Interviewer: The target is a PEGA domain protein from Calidithermus: MKRQPWFVLPVVFLLSLAGCAPTTRAPAAEPPSNPPPSFRLHVTNLCSFSVRVYLDGVARGSVTPNRSLRLEGITPGEHTLLAEGLGAGQGQRLERKWLFDQDREWTLCAR

The starting antibody Fv is: VH: QVQLQQSGPEVVKPGASVKMSCKASGYTVTSYDMHWVRQKPGQGLDWIGYIFFLDGYTDYDEKFKGKATLTSDTSTSTAYMELSSLRSEDTAVYYCARPAPFGFGYWPFKYWGQGTLVTVSS VL: DIVMTQSPDSLAVSLGERVTMNCKSSQSLYYDNDEKNALAWYQQKPGQSPKLLIYWASTRASGVPDRFSGSGSGTDFTLTISSVQAEDVAVYYCQQAGSPRTFGGGTKLEIK

This is the structural model for those sequences.
Amino acid sequence: MKRQPWFVLPVVFLLSLAGCAPTTRAPAAEPPSNPPPSFRLHVTNLCSFSVRVYLDGVARGSVTPNRSLRLEGITPGEHTLLAEGLGAGQGQRLERKWLFDQDREWTLCAR
Amino acid sequence: QVQLQQSGPEVVKPGASVKMSCKASGYTVTSYDMHWVRQKPGQGLDWIGYIFFLDGYTDYDEKFKGKATLTSDTSTSTAYMELSSLRSEDTAVYYCARPAPFGFGYWPFKYWGQGTLVTVSS
Amino acid sequence: DIVMTQSPDSLAVSLGERVTMNCKSSQSLYYDNDEKNALAWYQQKPGQSPKLLIYWASTRASGVPDRFSGSGSGTDFTLTISSVQAEDVAVYYCQQAGSPRTFGGGTKLEIK
């Protein structure tokens, strides 16, 4: 009811403290005896053009040909990935929904 | 409110370089590209290129490769353009512009700086 | 690069008249993934920065009066001002929003 912050103990203020992780809990509602799993996505660009990679609508980086981008801290569950062509790749777009229950690798323009 | 504040006018001699700035406020700069556009006196608009604040990615129109260099400083929310080897035909107003946040792809320029006049006098 | 050609180069009209100006692109601006035409119109009044009027060929930007409308698809686009006002004196540019971005040469609107 009265307060929300997802990140302070003071920790959270902004949180910074908390920019990461805690919620308040009722009676020891599962302190993280196992931290919530988080996963990685390794994006490799084998296209002849650069791309911009989005995770859930948020830009996470640009990847030139034959380079890679690693996204970390991906929460368990379904996420939407988008790679949008830049420059000579204008108009190329690949969207993928992926269930993250493990680390994933995404290779663009494979083969 | 989104604002793009550009540096003041420059008068330079042929062969010099100039570095101008565009300070952004009112939004999260790491989420957007910053574009640059040239307008020669009495003429239309020429797209120069853009920089992505998040990772420094740049793209340029071919005719500006080697002429313009785009950089940015996220800590001050400022984008920069350096023009090198200036000639009299480089006399123009130079604008920074930010695309609007409508859908994916092909964004129009919603926000424009006030322009920086560069005069190359010989 | 996509070449944008505007016509006419200039117009002089009386207050209240209907004005139509045209923009043609050398390639289709219809993008299937977005289901939109990537065409924008800008107004540049004397001594000012360009101002966005229309995007996606026909959508008015916020704060743009109803007298401005855009139409067209593919390679042929039109900006219409239904009843010209004194404050509409400007140069109007079309732009394709692909990469590299390119602008038309402009149409100058004057009041007689």

Designer: All structures and binding outcomes here come from computation, not experiment.

Interviewer: Numbering each chain sequentially, take the mutant with heavy-chain F52H, D59F and F104N. Is it a predicted gain, loss or neutral for binding?

Designer: A large loss. In the starting design, heavy-chain Phe52 rests against the target's Arg52 and Ala59, Phe104 against its Tyr54 and Leu82, and Asp59 only grazes its Gly87. The mutant has no reliable placement. Making both phenylalanines more polar probably sacrifices packing, though the changes can't be separated.

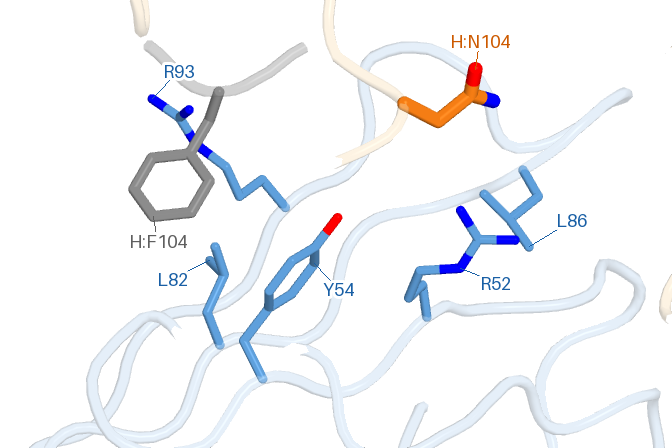
Heavy-chain F104N near target Tyr54 and Leu82, with the old side chain gray, the new one orange and target residues blue. Each close-up shows one of several predicted models, with close polar atoms joined by dashes; the text follows the consensus of the predictions, so the two can differ.

Interviewer: Should I expect heavy-chain S31N and F102P with light-chain R101Y to boost binding?

Designer: Yes, a boost is predicted, and this becomes the baseline. None of the old residues made steady contact. Now Asn31 hydrogen-bonds to the target's backbone at Gly57 and Ala59, Pro102 brushes its Tyr54, and Tyr101 hydrogen-bonds to its Gln90. Asparagine reaches farther than serine, which may help, but no single change can take the credit.

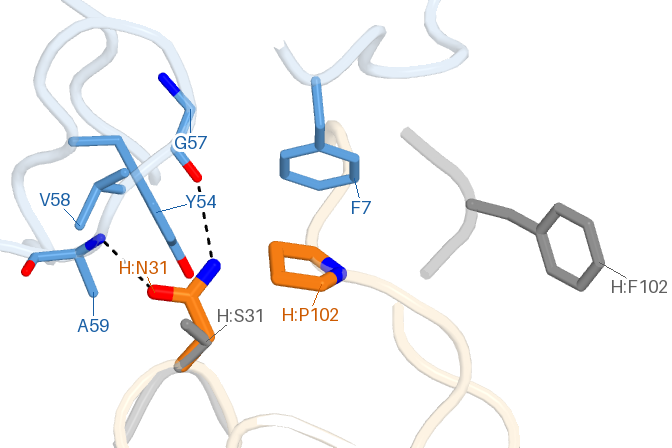
Heavy-chain S31N and F102P beside target Tyr54, Gly57 and Ala59.

Interviewer: What do heavy-chain Y57S and P101F with light-chain Y101A do to affinity?

Designer: They lower predicted affinity sharply. Heavy-chain Tyr57 lay against the target's Ser50, Ser62 and Leu86, a span serine is probably too small to cover. Alanine can't make the light-chain bond to target Gln90, and heavy-chain Pro101 had no steady contact. No trustworthy complex emerges.

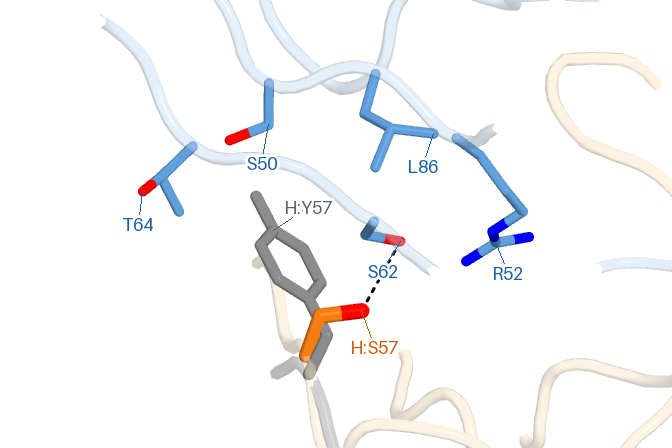
Heavy-chain Y57S near target Ser50, Ser62 and Leu86.

Interviewer: Can heavy-chain G103N with light-chain D34T and S99R out-bind the baseline?

Designer: No, it is predicted to fall far short, with its position unresolved. Light-chain Asp34 formed salt bridges with the target's Arg3 and Arg93, which neutral threonine cannot do. Gly103 skimmed target Glu84, and Ser99 skimmed target Gly87 and Gln90, so larger residues may crowd those spots.

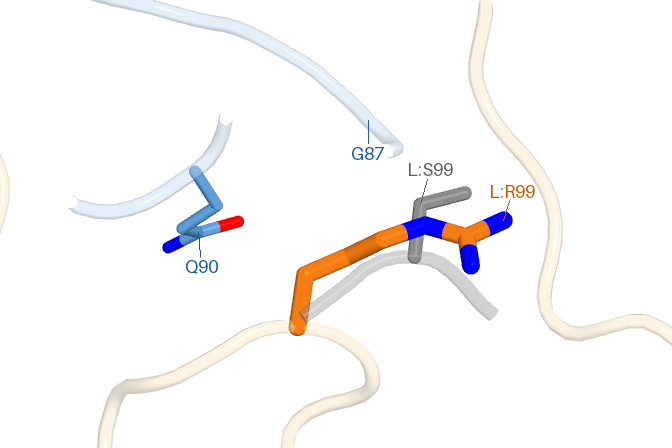
Light-chain S99R near target Gly87 and Gln90.

Interviewer: In your view, are heavy-chain D55T, Y57R and Y106F a gain or a loss?

Designer: Seemingly a heavy loss, with no dependable binding geometry predicted. Asp55 hydrogen-bonded to both the backbone and side chain of target Ser62, and threonine may not reproduce that. Arginine replaces the Tyr57 ring with a flexible charge near target Leu86. Tyr106 touched the target's Arg3 and Gln90 only lightly.

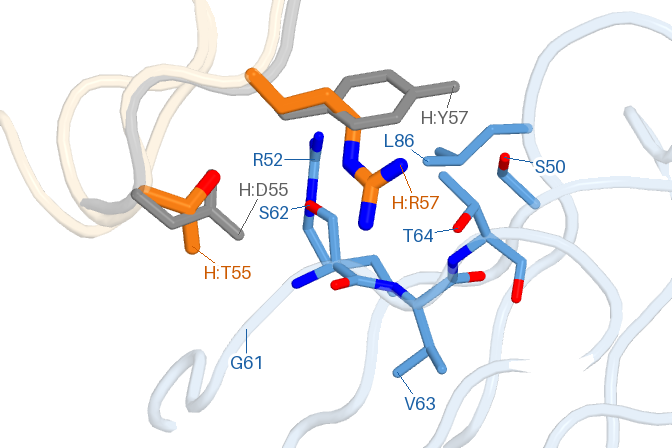
Heavy-chain Y57R and D55T near target Ser50, Ser62 and Leu86.

Interviewer: Is the mutant with heavy-chain D33F and F52L and light-chain Y101R predicted to be the better binder?

Designer: No, predicted much worse, and it can't be placed with confidence. Heavy-chain Asp33 paired with the charge of target Arg52 while Phe52 packed against that same arginine. Removing both acid and ring plausibly undoes this grip. The light-chain change restores the starting residue in place of the tyrosine bonded to target Gln90.

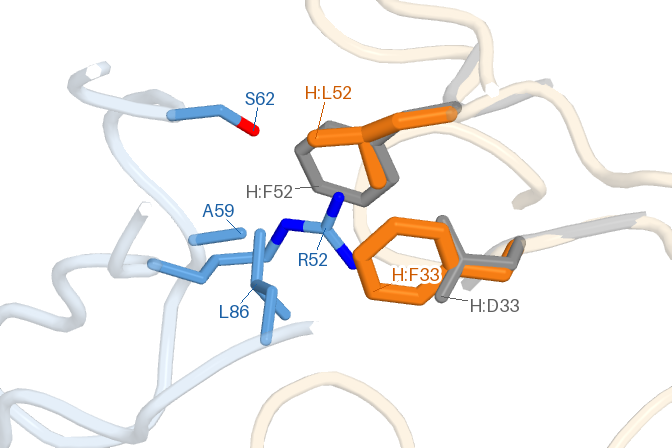
Heavy-chain F52L and D33F near target Arg52 and Ala59.

Interviewer: How would you label heavy-chain G105I with light-chain Y31Q and Y101I?

Designer: A predicted loss. Where Gly105 only grazed the target, isoleucine packs against its Arg52, Glu84 and Leu86. Heavy-chain Tyr106 gains contacts with target Leu86 and Gly87, and light-chain Ala97 bonds to target Gln90. However, light-chain Gln31 barely reaches target Gly91, which the tyrosine covered, Ile101 loses the Gln90 bond, and heavy-chain Phe104 leaves target Leu82. The new contacts apparently don't compensate.

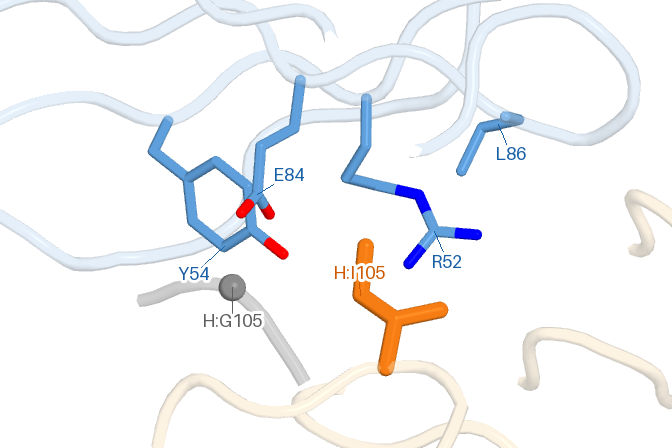
Heavy-chain G105I beside target Arg52, Glu84 and Leu86.

Interviewer: Should I expect stronger binding from heavy-chain P99R and W107L with light-chain Y101S?

Designer: Yes, stronger binding is predicted, and this is the new baseline. The contacts don't explain it. Neither heavy-chain position touches the target steadily before or after, and serine gives up the bond to target Gln90, so that bond appears dispensable. An indirect effect on loop shape is possible.

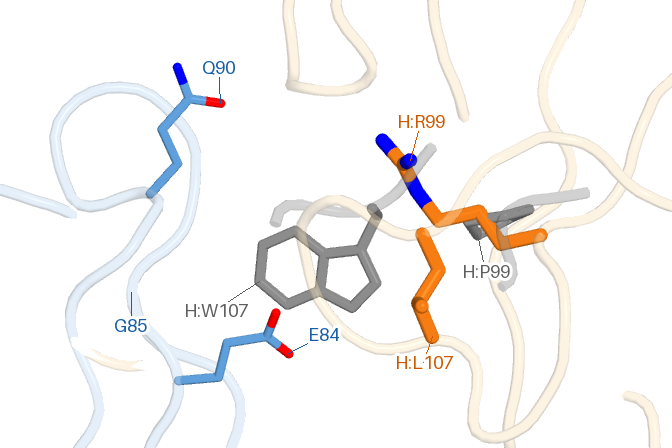
Heavy-chain W107L and P99R, shown with target Glu84, Gly85 and Gln90.

Interviewer: What happens to affinity with heavy-chain F52L, Y57F and F104K?

Designer: Predicted affinity drops steeply, and the antibody shifts. Leu52 still meets target Arg52 but loses Ala59 and Gly61. Phe57 keeps its packing but lacks the hydroxyl that bonded to target Ser50. Lys104 abandons the target's Tyr54, Leu82 and Glu84, suggesting that this patch suits a ring better than a charge, despite the nearby glutamate.

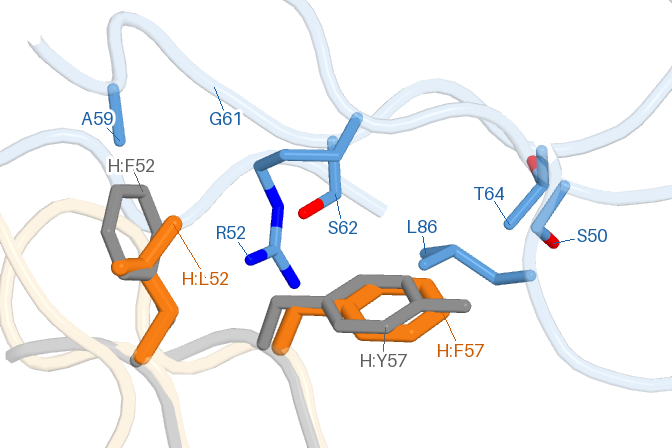
Heavy-chain Y57F and F52L near target Ser50, Arg52, Ala59 and Gly61.

Interviewer: Can light-chain A97G, S99K and P100G beat the baseline?

Designer: No, they fall well short in the prediction. Ser99 bonded through its backbone to target Gln90, whereas lysine merely brushes Gln90 and Gly87. Gly97 and its neighbour Gly98 pick up backbone bonds to Gln90, and position 100 still makes no steady contact. Meanwhile, heavy-chain Phe104 comes off the target's Tyr54 and Leu82, although Pro102 gains Tyr54. Two extra glycines may loosen the light-chain loop and unsettle its neighbours.

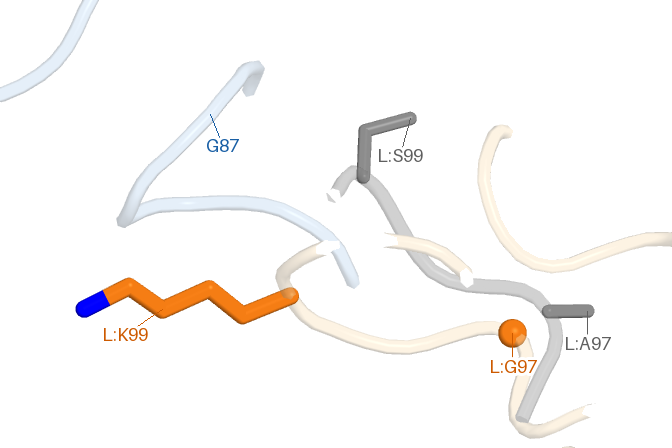
Light-chain S99K and A97G near target Gly87.

Interviewer: Gain or loss for heavy-chain T30F, F52E and Y57V?

Designer: Seemingly a major loss, as the prediction finds no convincing fit. Thr30 only grazed target Ala59, but Phe52 and Tyr57 covered much of the surface from target Ser50 to Ser62. Glutamate could in principle pair with target Arg52, yet neither it nor valine offers a broad, flat face.

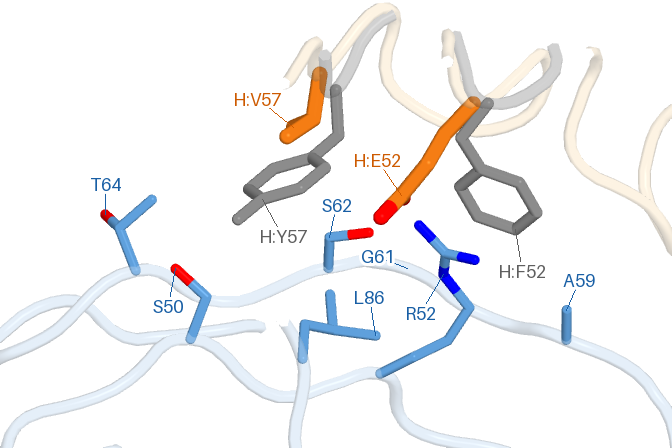
Heavy-chain F52E and Y57V near target Ser50, Arg52 and Ser62.

Interviewer: Are heavy-chain F52L and F104N with light-chain G98H predicted to bind better?

Designer: No, predicted far worse. Light-chain His98 packs against target Gln90, which glycine hardly reached. But Leu52 retains only target Arg52, and Asn104 just skims the patch phenylalanine covered. The antibody moves, and heavy-chain Asn31 and light-chain Asn33 lose their bonds to the target's backbone at Ala59 and Gly91. The two rings may help hold those bonds in register.

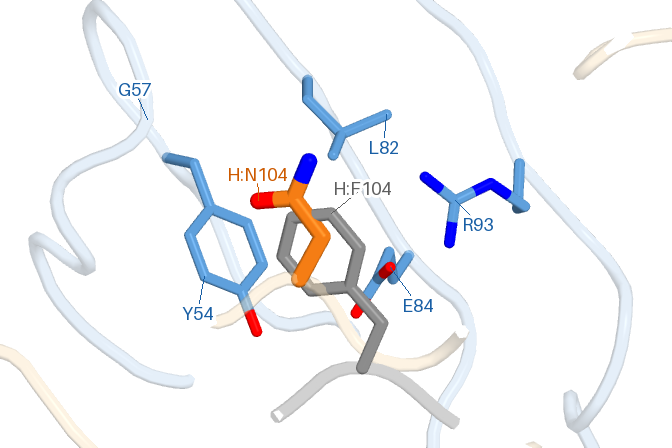
Heavy-chain F104N beside target Tyr54, Leu82 and Glu84.

Interviewer: Your label for heavy-chain N31D and F52W with light-chain S99L?

Designer: A large predicted loss, with no credible placement. Unlike Asn31, aspartate has no side-chain donor for the backbone of target Ala59. Tryptophan may be too bulky where Phe52 met target Ala59 and Gly61. Leucine keeps the backbone through which light-chain Ser99 bonded to target Gln90, but might crowd it.

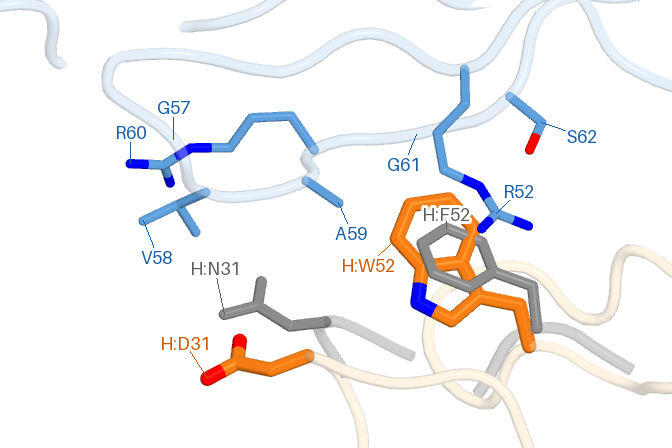
Heavy-chain F52W and N31D near target Arg52, Ala59 and Gly61.

Interviewer: Should heavy-chain N31L, F52Y and D55T boost binding?

Designer: No, expect a steep decline, and the arrangement is uncertain. Leucine can't make Asn31's bond to target Ala59, and threonine puts Asp55's bonds to target Ser62 at risk. Tyrosine adds only a hydroxyl to Phe52, but its own effect is hidden among the other changes.

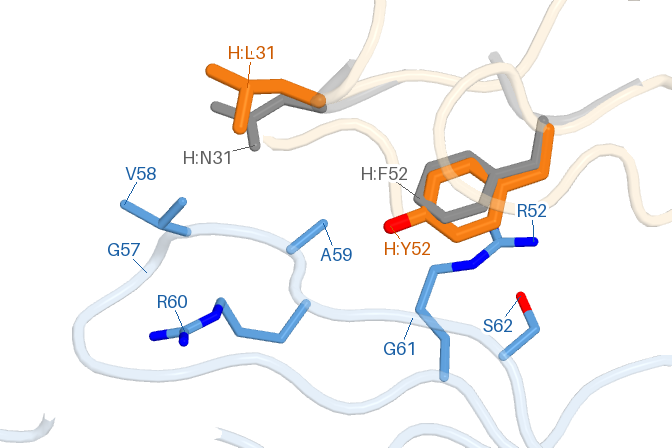
Heavy-chain F52Y and N31L near target Arg52, Ala59 and Gly61.

Interviewer: What do heavy-chain N31I, L54Q and F104K do to affinity?

Designer: They reduce predicted affinity greatly. Ile31 trades the bond to target Ala59 for packing against Val58. Leu54 lay against the target's Ala59 and Arg60, whereas glutamine barely reaches Arg60. Lys104 again finds no steady partner. The antibody shifts, and new light-chain contacts with target Arg93 and Gly87 apparently can't make up the difference.

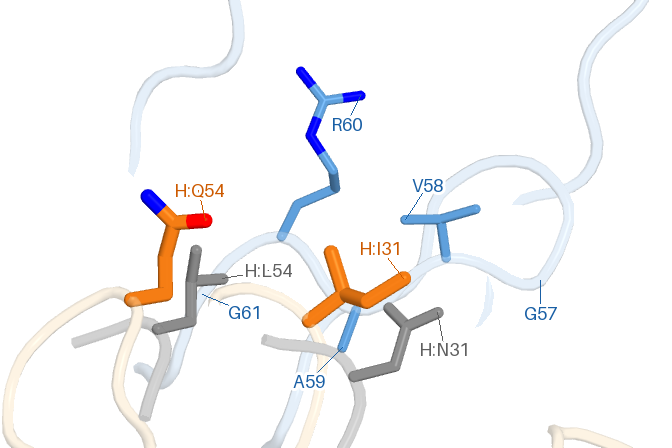
Heavy-chain N31I and L54Q beside target Val58, Ala59 and Arg60.

Interviewer: Which design comes out best overall?

Designer: The one carrying heavy-chain S31N, P99R, F102P and W107L with light-chain R101S. It has a confidently modelled interface and is predicted to bind far better than the start.

Its sequence is: VH: QVQLQQSGPEVVKPGASVKMSCKASGYTVTNYDMHWVRQKPGQGLDWIGYIFFLDGYTDYDEKFKGKATLTSDTSTSTAYMELSSLRSEDTAVYYCARRAPPGFGYLPFKYWGQGTLVTVSS VL: DIVMTQSPDSLAVSLGERVTMNCKSSQSLYYDNDEKNALAWYQQKPGQSPKLLIYWASTRASGVPDRFSGSGSGTDFTLTISSVQAEDVAVYYCQQAGSPSTFGGGTKLEIK

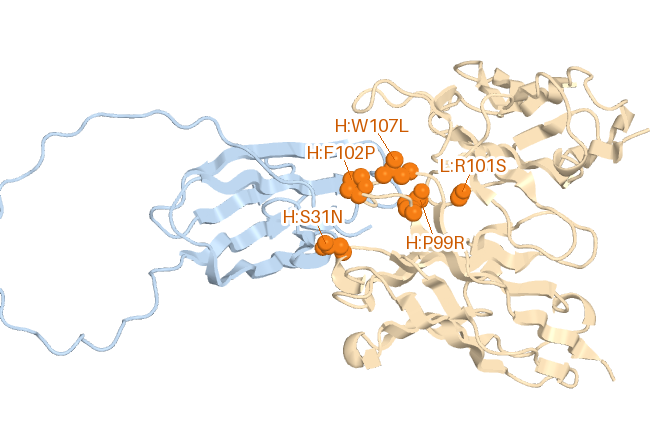
The final complex, with the target pale blue, the binder pale orange and side chains that differ from the start as orange spheres.

Interviewer: So what does this target want from a binder?

Designer: The predictions favor flat and nonpolar side chains across its strands. On the heavy chain, that means Phe52 against target Arg52, Ala59 and Gly61, Leu54 against Ala59 and Arg60, Tyr57 across Ser50, Ser62 and Leu86, and Phe104 on Tyr54, Leu82 and Glu84.

They also favor acids facing its arginines: heavy-chain Asp33 for target Arg52 and light-chain Asp34 for target Arg93. Hydrogen bonds complete the fit, from heavy-chain Asn31 to target Ala59, Asp55 to Ser62 and the Gly105 backbone to Glu84. The target's loop at Gln90 and Gly91 is held by heavy-chain Tyr106 and light-chain Tyr31, Asn33 and Ser99.

The predictions argue against replacing heavy-chain Phe52, Tyr57 or Phe104, removing those acids, or enlarging light-chain Ser99, though every change came in a group, so individual blame is inferred. Both improvements came mostly from positions with no steady target contact and left the central rings and acids intact.